Tuning a nanobody against a Bacteroidota response regulatory domain

A binder at this site has to cover exposed hydrophobic side chains on helices while accommodating neighbouring loops that mix acidic and basic groups. Burying the former is usually favourable, whereas taking water away from the latter has a cost unless they find new partners. The target is a response regulatory domain-containing protein from Bacteroidota, and the binder is a 123-residue nanobody.

Target sequence: METIIVQDKDESILDVLTLALEQEGFEVISVNTCDEKKILELIDKQRPHAVMLDIRLSDQDCIEVCKMIKLKYPHLPVIALSCNSNVHEQYHEDGFDGYIQKPFDLDLLYKVIRKHISK

Starting nanobody: EVQLVESGGGVVQPGGSLRLSCAASGFTISGYILFWYRQAAGIERELIASILIDGSTLYVDSVKGRFTISRDNSENTMYLQMNSLRAEDTGLYYCAALNLRSDDGYDEDTAYWGQGTLVTVSS

Computed backbone of the complex, before any changes:
């Protein structure tokens, strides 16, 4: 059973992502803050197969957290979740391995996650 | 002026059915992810069902096969059909609507909540 860390400040989005990913057979660890220390500790303890970080236009902290994750765990996929329409163009420059633009459907969510977990 | 109003709650015997409604005013539900949450006495509010913008539905295990979430965009209303009700289904049921904006300067999601409708399952 693959484990995914999911971060989003919106509890309703965390609820939906958790339920959707669990329905697809993943174990989900949800976090409502983009705190570098907390997320790195979770990665070290839980050994997830992927990390999903919510990227908001006014919140640069998750971009910095992504960079630190890639520095310490270069093989761990980190996927951006963003409502910004240019995330398609920017995610690679920000250090993410992939992206999902909000709003999304379930097929897209599952396809992106599975592509990056190498299954 | 945005409002979500739940209705259809009541007292029902185990094994019975209820249909909850969530009527929206001040916005159109078609662009929103819609949710039903439930709160039993002394317990944190929990998500029980959601219907996404593409029509996909999600349910927690405890209600799968018994509850059906649906939306009617022409009536601007979401529904929860609850069948085979059990004592543990007793609680205050809330609807919620969430708009995930992708462009045009939005950098926060907007969520609206109803006030709740009480469901009591009692023999």
């Amino acid at each position: 059973m693959e484990t995914i860390i999911v971060q989003d400040k919106d509890e309703s989005i965390l609820d939906v992502l958790t339920l959707a990913l669990e329905q697809e057979g993943f174990e989900v660890i949800s976090v409502n803050t983009c705190d570098e220390k907390k997320i790195l500790e979770l990665i070290d303890k839980q050994r997830p197969h992927a990390v999903m970080l919510d990227i908001r236009l006014s919140d640069q902290d998750c971009i910095e957290v992504c960079k630190m994750i890639k520095l310490k765990y270069p093989h761990l996929p980190v996927i951006a979740l963003s409502c910004n329409s240019n995330v398609h163009e920017q995610y690679h420059e920000d250090g993410f391995d992939g992206y999902i633009q909000k709003p999304f459907d379930l097929d897209l969510l599952y396809k992106v996650i599975r592509k990056h977990i190498s299954k | 002026e945005v409002q979500l109003v739940e209705s259809g709650g009541g007292v029902v015997q185990p094994g019975g059915s209820l249909r909850l409604s969530c009527a929206a005013s001040g916005f159109t539900i078609s662009g929103y992810i819609l949710f039903w949450y439930r709160q039993a006495a002394g317990i944190e509010r929990e998500l029980i069902a959601s219907i996404l913008i593409d029509g996909s539905t999600l349910y927690v295990d405890s209600v799968k096969g018994r509850f059906t979430i649906s939306r009617d965009n022409s009536e601007n209303t979401m529904y929860l059909q609850m069948n085979s009700l059990r004592a543990e289904d007793t609680g205050l049921y809330y609807c919620a609507a969430l708009n995930l904006r992708s462009d045009d300067g939005y950098d926060e999601d907007t969520a609206y909540w109803g006030q709740g409708t009480l469901v009591t399952v009692s023999s």

Every structure here is predicted, and every verdict on binding is computed from those structures rather than measured. Numbering runs sequentially along each chain and follows no antibody scheme. Swaps are always in the binder, and target residues are identified as such. Each candidate is made from and compared with the reference, the best design so far, which at first is the starting nanobody.

The first candidate carries S102Q and D107W, both in CDR3. S102 grazes target C83, and D107 hydrogen-bonds to target S58. The mutant is predicted to bind about as well as the reference, so neither swap is kept. Neither new side chain finds a steady partner, and binder Y37 stops packing against target D15. The lost hydrogen bond seems to be worth little here.

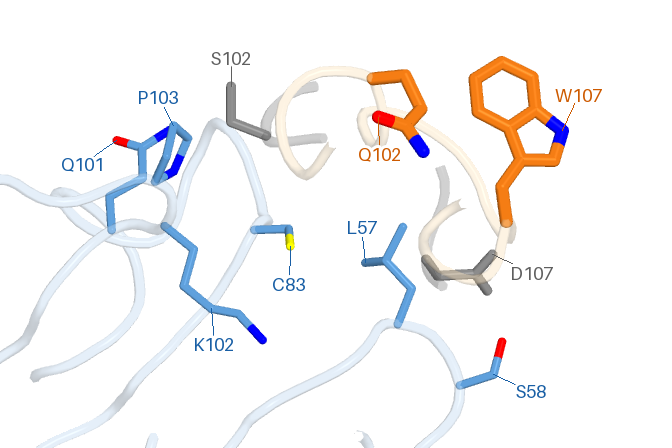
S102Q and D107W near target S58 and C83, with old side chains in gray, new ones in orange and target residues in blue. In every panel, a dashed line is a polar contact in that particular model; only those that persist from model to model count as bonds in the text.

Next come S50L in CDR2 and D109Q in CDR3. S50 only brushes target V16, while D109 forms salt bridges with target R56 and K102 but lies near the target's acidic D8 and D10. In this model, the pair appears to leave the nanobody better at binding, and it becomes the reference. L50 rests against target V16 and L19, and binder I33, L58 and L98 gain packing on target V16, Q23 and S12, respectively. Q109 gives up attraction and repulsion alike, retaining only glancing contacts. Leucine plausibly fills a hydrophobic gap that serine leaves open, although its effect is not isolated.

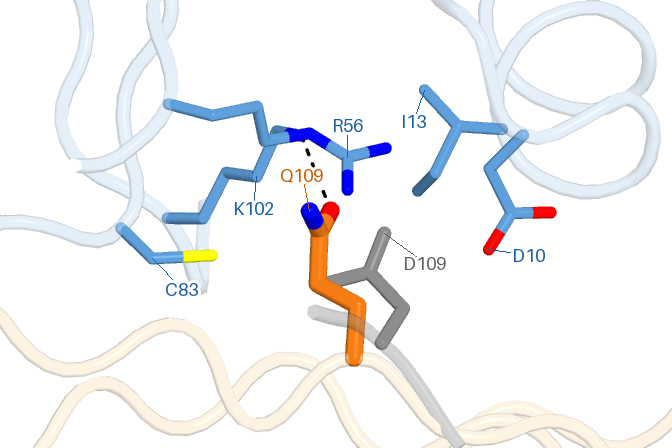
D109Q among target D10, I13, R56, C83 and K102.

L50Y and D107N replace the leucine lying against target V16 and L19 and an aspartate that now packs and forms a salt bridge with target R56. The predicted effect on affinity is strongly detrimental, and the reference stands. The binder cannot be placed reliably, so there are no new contacts to read. Tyrosine may be too bulky for the space leucine fills, but removing the charge at 107 could also matter.

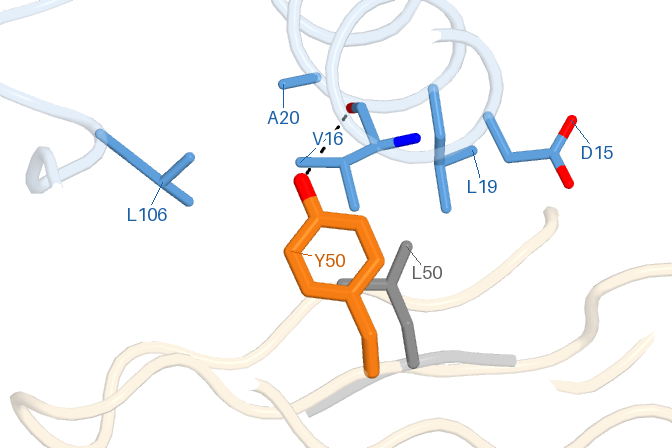
L50Y with target D15, V16, L19, A20 and L106.

Another candidate pairs F35Y in CDR1 with D104G in CDR3. F35 packs against target S12 and V16, and D104 just reaches target S85. For this variant, the modelled interface binds worse, and both swaps are dropped. The pose shifts, with hydrogen bonds forming from Y35 to target S12, from the G104 backbone to target R56, and from binder T110 to target D10. Binder L98 gains packing on target V16, but residues 33 and 35 lose it, and binder D107 no longer packs against target R56. The added hydrogen bonds apparently fail to repay the rearrangement.

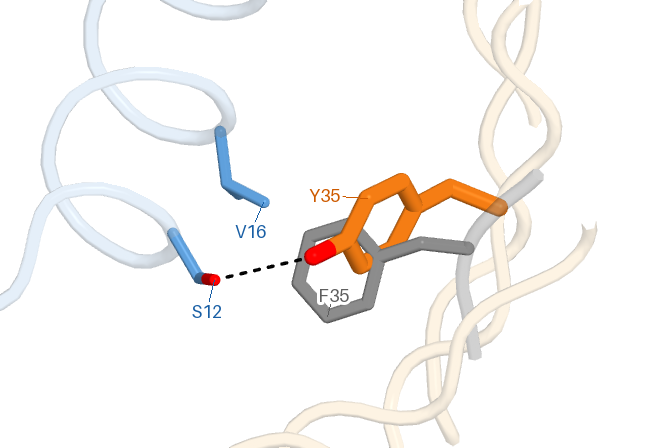
F35Y beside target S12 and V16.

L58F in CDR2 comes with S102Y. L58 nestles among target L19, A20, Q23 and L106, while S102 sits against target C83. With these swaps, the binder is predicted to bind much less tightly, and neither is retained. No trustworthy pose emerges. A rigid aromatic ring may not fit where leucine does, though the enlargement at 102 could also be responsible.

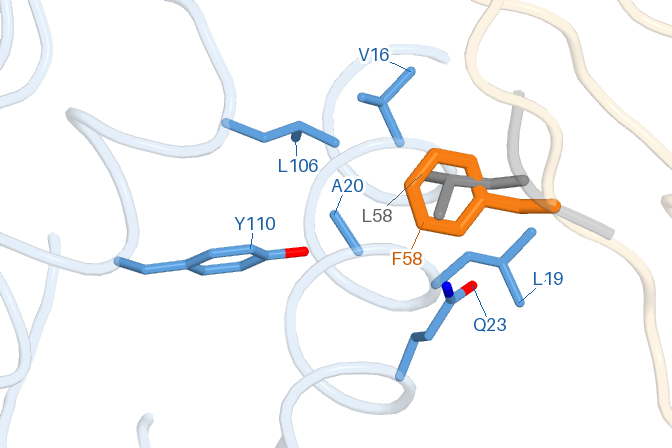
L58F with target residues including L19, A20, Q23 and L106.

Y59G in CDR2 and D104E alter residues that lightly touch target L19 and S85, respectively. Within the binder, this change decreases predicted affinity, so the reference is unchanged. The G59 backbone hydrogen-bonds to target Q23, and E104 has no stable partner. These contacts do not explain the decline. One possibility is that glycine loosens the strand that carries binder L58.

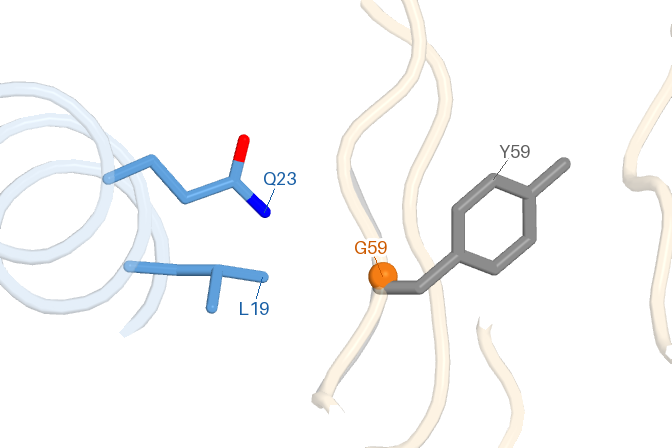
Y59G near target L19 and Q23.

R101Y and A111L both fall in CDR3. R101 has no lasting contact with the target, and A111 skims target S12. The mutant is expected to bind more avidly than the reference, and it takes over that role. L111 packs against target S12, while Y101 still has no steady partner. The longer reach of leucine is the visible gain, but an indirect contribution from tyrosine cannot be excluded.

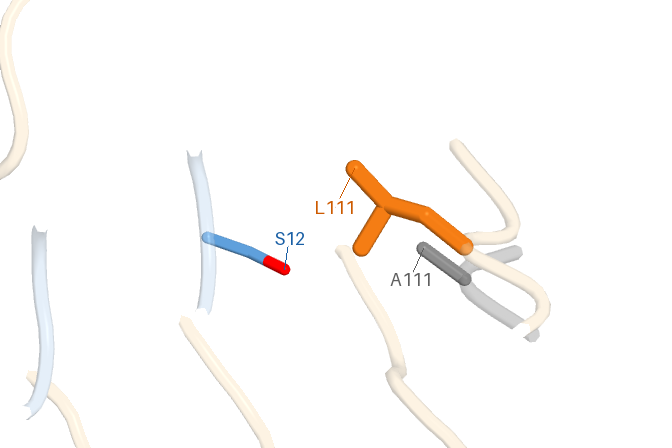
A111L next to target S12.

F35Y now appears with Q109S. F35 lies against target S12 and V16, and Q109 packs against target C83 and hydrogen-bonds to target K102. In this model, the swaps appear to leave binding no better or worse, and they are not carried forward. Y35 preserves the packing and adds a hydrogen bond to the backbone of target S12, while S109 bonds to target D10. Target C83 loses binder S102 but gains binder L100 and D107. Tyrosine at 35 thus seems tolerable when its ring stays packed, with no evident reward for the hydroxyl.

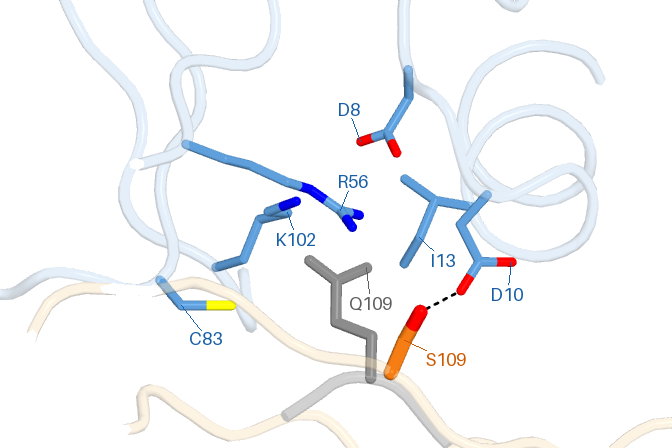
Q109S among target residues including D10, C83 and K102.

D107W and Q109D replace the aspartate resting on target R56 and the glutamine that meets target C83 and K102. The expected effect on affinity is detrimental, and the candidate is set aside. W107 only grazes target R56, D109 only grazes target K9 and D10, and binder L58 loses target Q23. Trading settled contacts for marginal ones probably accounts for the loss, though the blame cannot be divided between the swaps.

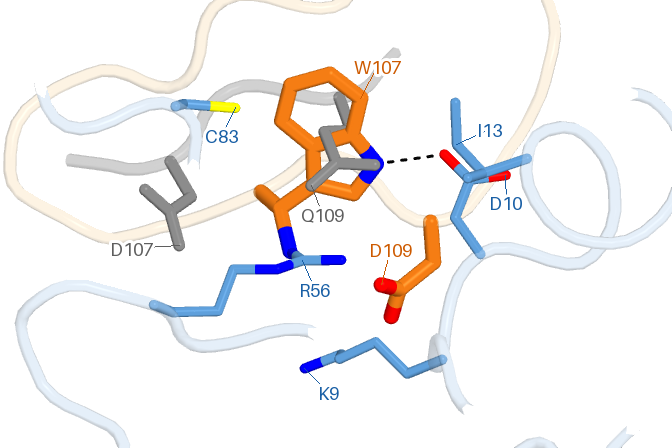
D107W and Q109D near target K9, D10 and R56, with the old binder laid onto the new pose.

D107Y and Q109E change the same two residues, again starting from contacts with target R56, C83 and K102. For this variant, the modelled interface binds about the same, so the reference stays. Y107 lies against target R56 and C83. E109 forms salt bridges with target R56 and K102 but approaches target D8 and D10, and binder L100 loses its packing on target K102. Attraction and repulsion may roughly cancel in this patch of mixed charge.

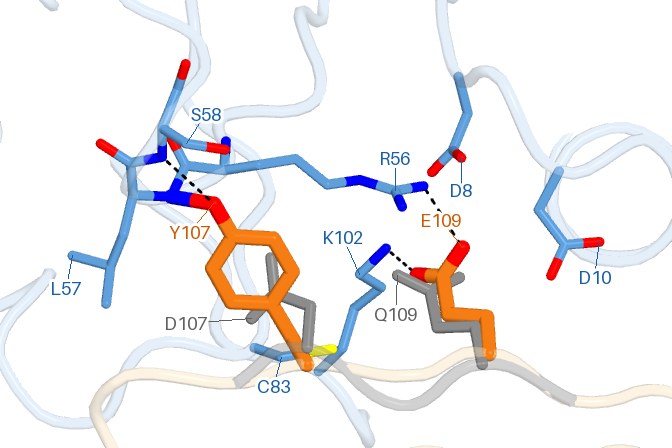
D107Y and Q109E with target D8, D10, R56, C83 and K102.

D107W is then combined with Q109R, altering the contact from 107 to target R56 and those from 109 to target C83 and K102. With this pair, the modelled binder appears to bind less tightly, and it is not kept. W107 packs against target R56 and C83, and R109 forms a salt bridge with target D10, but binder F35 and L111 both lose their packing on target S12. Fitting two large side chains here may disturb the fit along the helix.

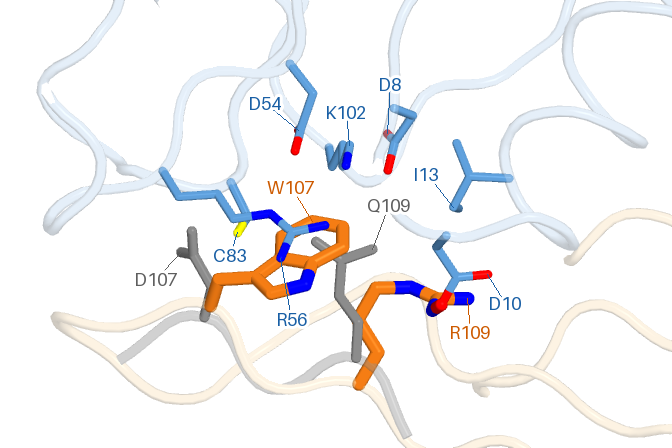
D107W and Q109R with target residues including D10, R56, C83 and K102.

L58I and D107M replace the leucine among target L19, A20, Q23 and L106 and the aspartate against target R56. Within the binder, this change sharply decreases computed affinity, and both swaps are discarded. The pose is too uncertain to interpret. Isoleucine matches leucine in size but branches closer to the backbone, so shape may matter at 58, although methionine's part is unknown.

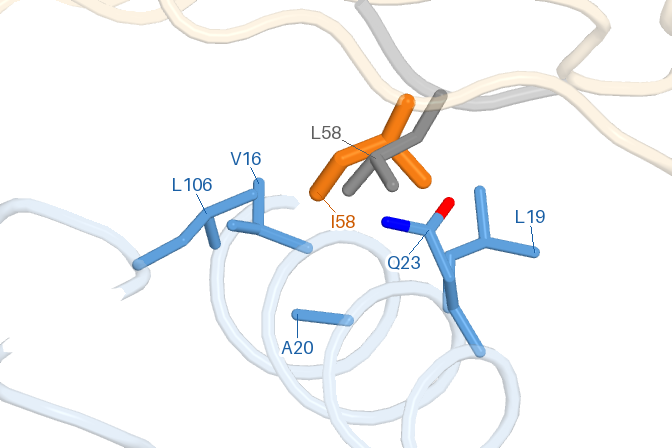
L58I with target V16, L19, A20, Q23 and L106.

L58V and S102R change that same leucine, set between the target's helices, and the serine touching target C83. The mutant is predicted to bind far less avidly than the reference, which remains in place. Again there is no dependable pose. Valine may be too short to span the patch, and arginine may be hard to accommodate at 102. Every replacement of L58 has a companion swap, but their shared outcome points toward a preference for leucine.

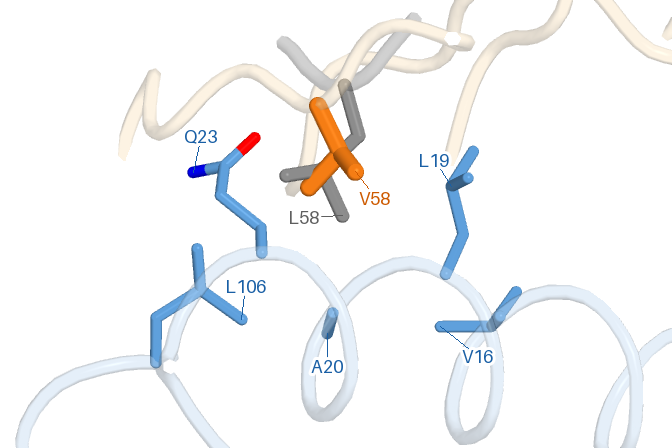
L58V with target V16, L19, A20, Q23 and L106.

D54S in CDR2 is paired with Q109D. Binder D54 presses against the like-charged target D105, while Q109 contacts target C83 and K102. In this model, the pair appears to leave the nanobody far better at binding, and it becomes the reference. S54 keeps the packing and hydrogen-bonds to target D105. D109 forms a salt bridge with target R56 despite lying near target D8 and D10. Binder Y101 now engages target R56 and the backbone of target C83, and binder L100 also reaches that cysteine, while binder I33 and S102 lose packing. Relief of repulsion at 54 is the likeliest cause, since aspartate at 109 shows no consistent benefit elsewhere, but neither swap is tested alone.

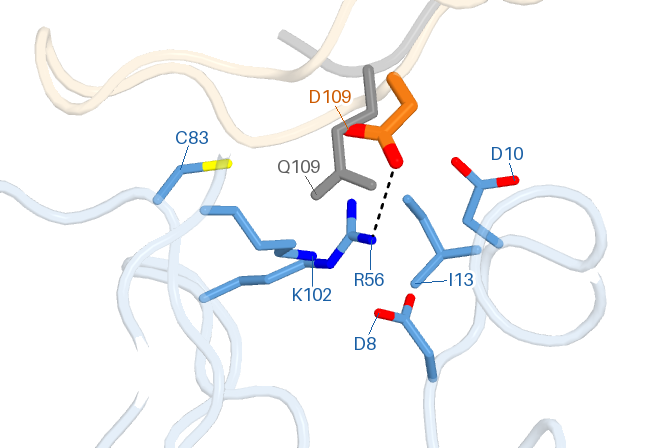
Q109D among target D8, D10, I13, R56, C83 and K102.

F35I comes with E108W in CDR3. F35 covers target S12 and V16, and E108 forms a salt bridge with target K9. The predicted effect on affinity is severely detrimental, and the reference holds. I35 scarcely reaches target V16, and W108 merely brushes target D10. Binder L100 and Y101 let go of target C83, and Y101 moves from target R56 to target P103. Binder K64 and D103 pick up target Q23 and L57, respectively, but this apparently cannot offset the loss of aromatic packing, a salt bridge and the CDR3 contacts together.

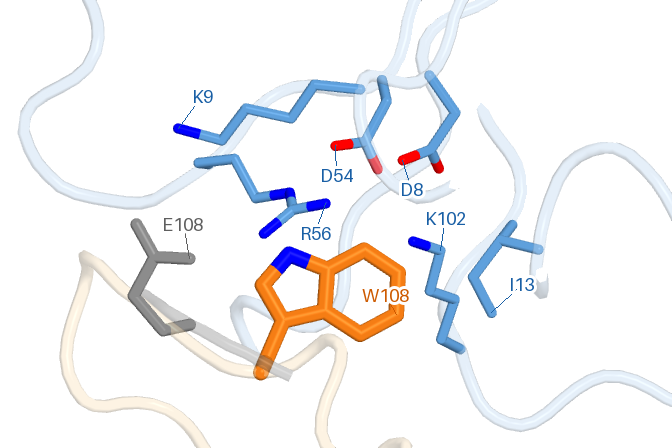
E108W with target residues including D8, K9, R56 and K102.

The best design overall is the reference produced by D54S and Q109D, and it is predicted to bind far better than the starting nanobody. It carries S50L, D54S, R101Y and A111L, with position 109 back at its original aspartate.

Final sequence: EVQLVESGGGVVQPGGSLRLSCAASGFTISGYILFWYRQAAGIERELIALILISGSTLYVDSVKGRFTISRDNSENTMYLQMNSLRAEDTGLYYCAALNLYSDDGYDEDTLYWGQGTLVTVSS

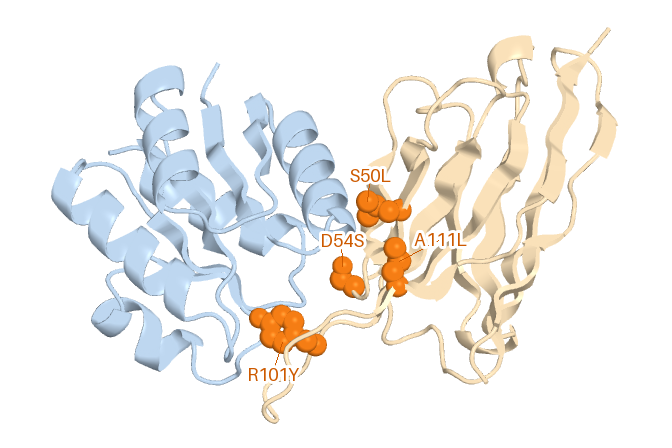
The whole final complex, with the target in pale blue, the binder in pale orange and side chains that differ from the start as orange spheres.

The predictions favour a closely fitted hydrophobic surface against the target's helices. Binder F35 and L50 cover target V16, L58 spans target L19, A20 and L106, and L98 and L100 meet target I13. Binder L52, I53 and V60 extend that surface, though they are never varied. Leucine is preferred at 50 and 58, and an aromatic ring at 35. Y101 and L111 are favoured as a pair, with tyrosine making the clearer contacts in the final complex.

Around that core, the predictions favour matched polar partners: a small neutral hydrogen-bonding residue at 54 facing target D105, Y37 bonded to target D15, and an acid at 108 facing target K9. Position 109 faces mixed charges and tolerates aspartate, glutamate, glutamine or serine, depending on context. Although the evidence comes from paired swaps, it argues against reshaping L58, putting tyrosine at 50 or glycine at 59, removing the ring at 35, combining tryptophan at 107 with a charge swap at 109, or setting an acid against target D105.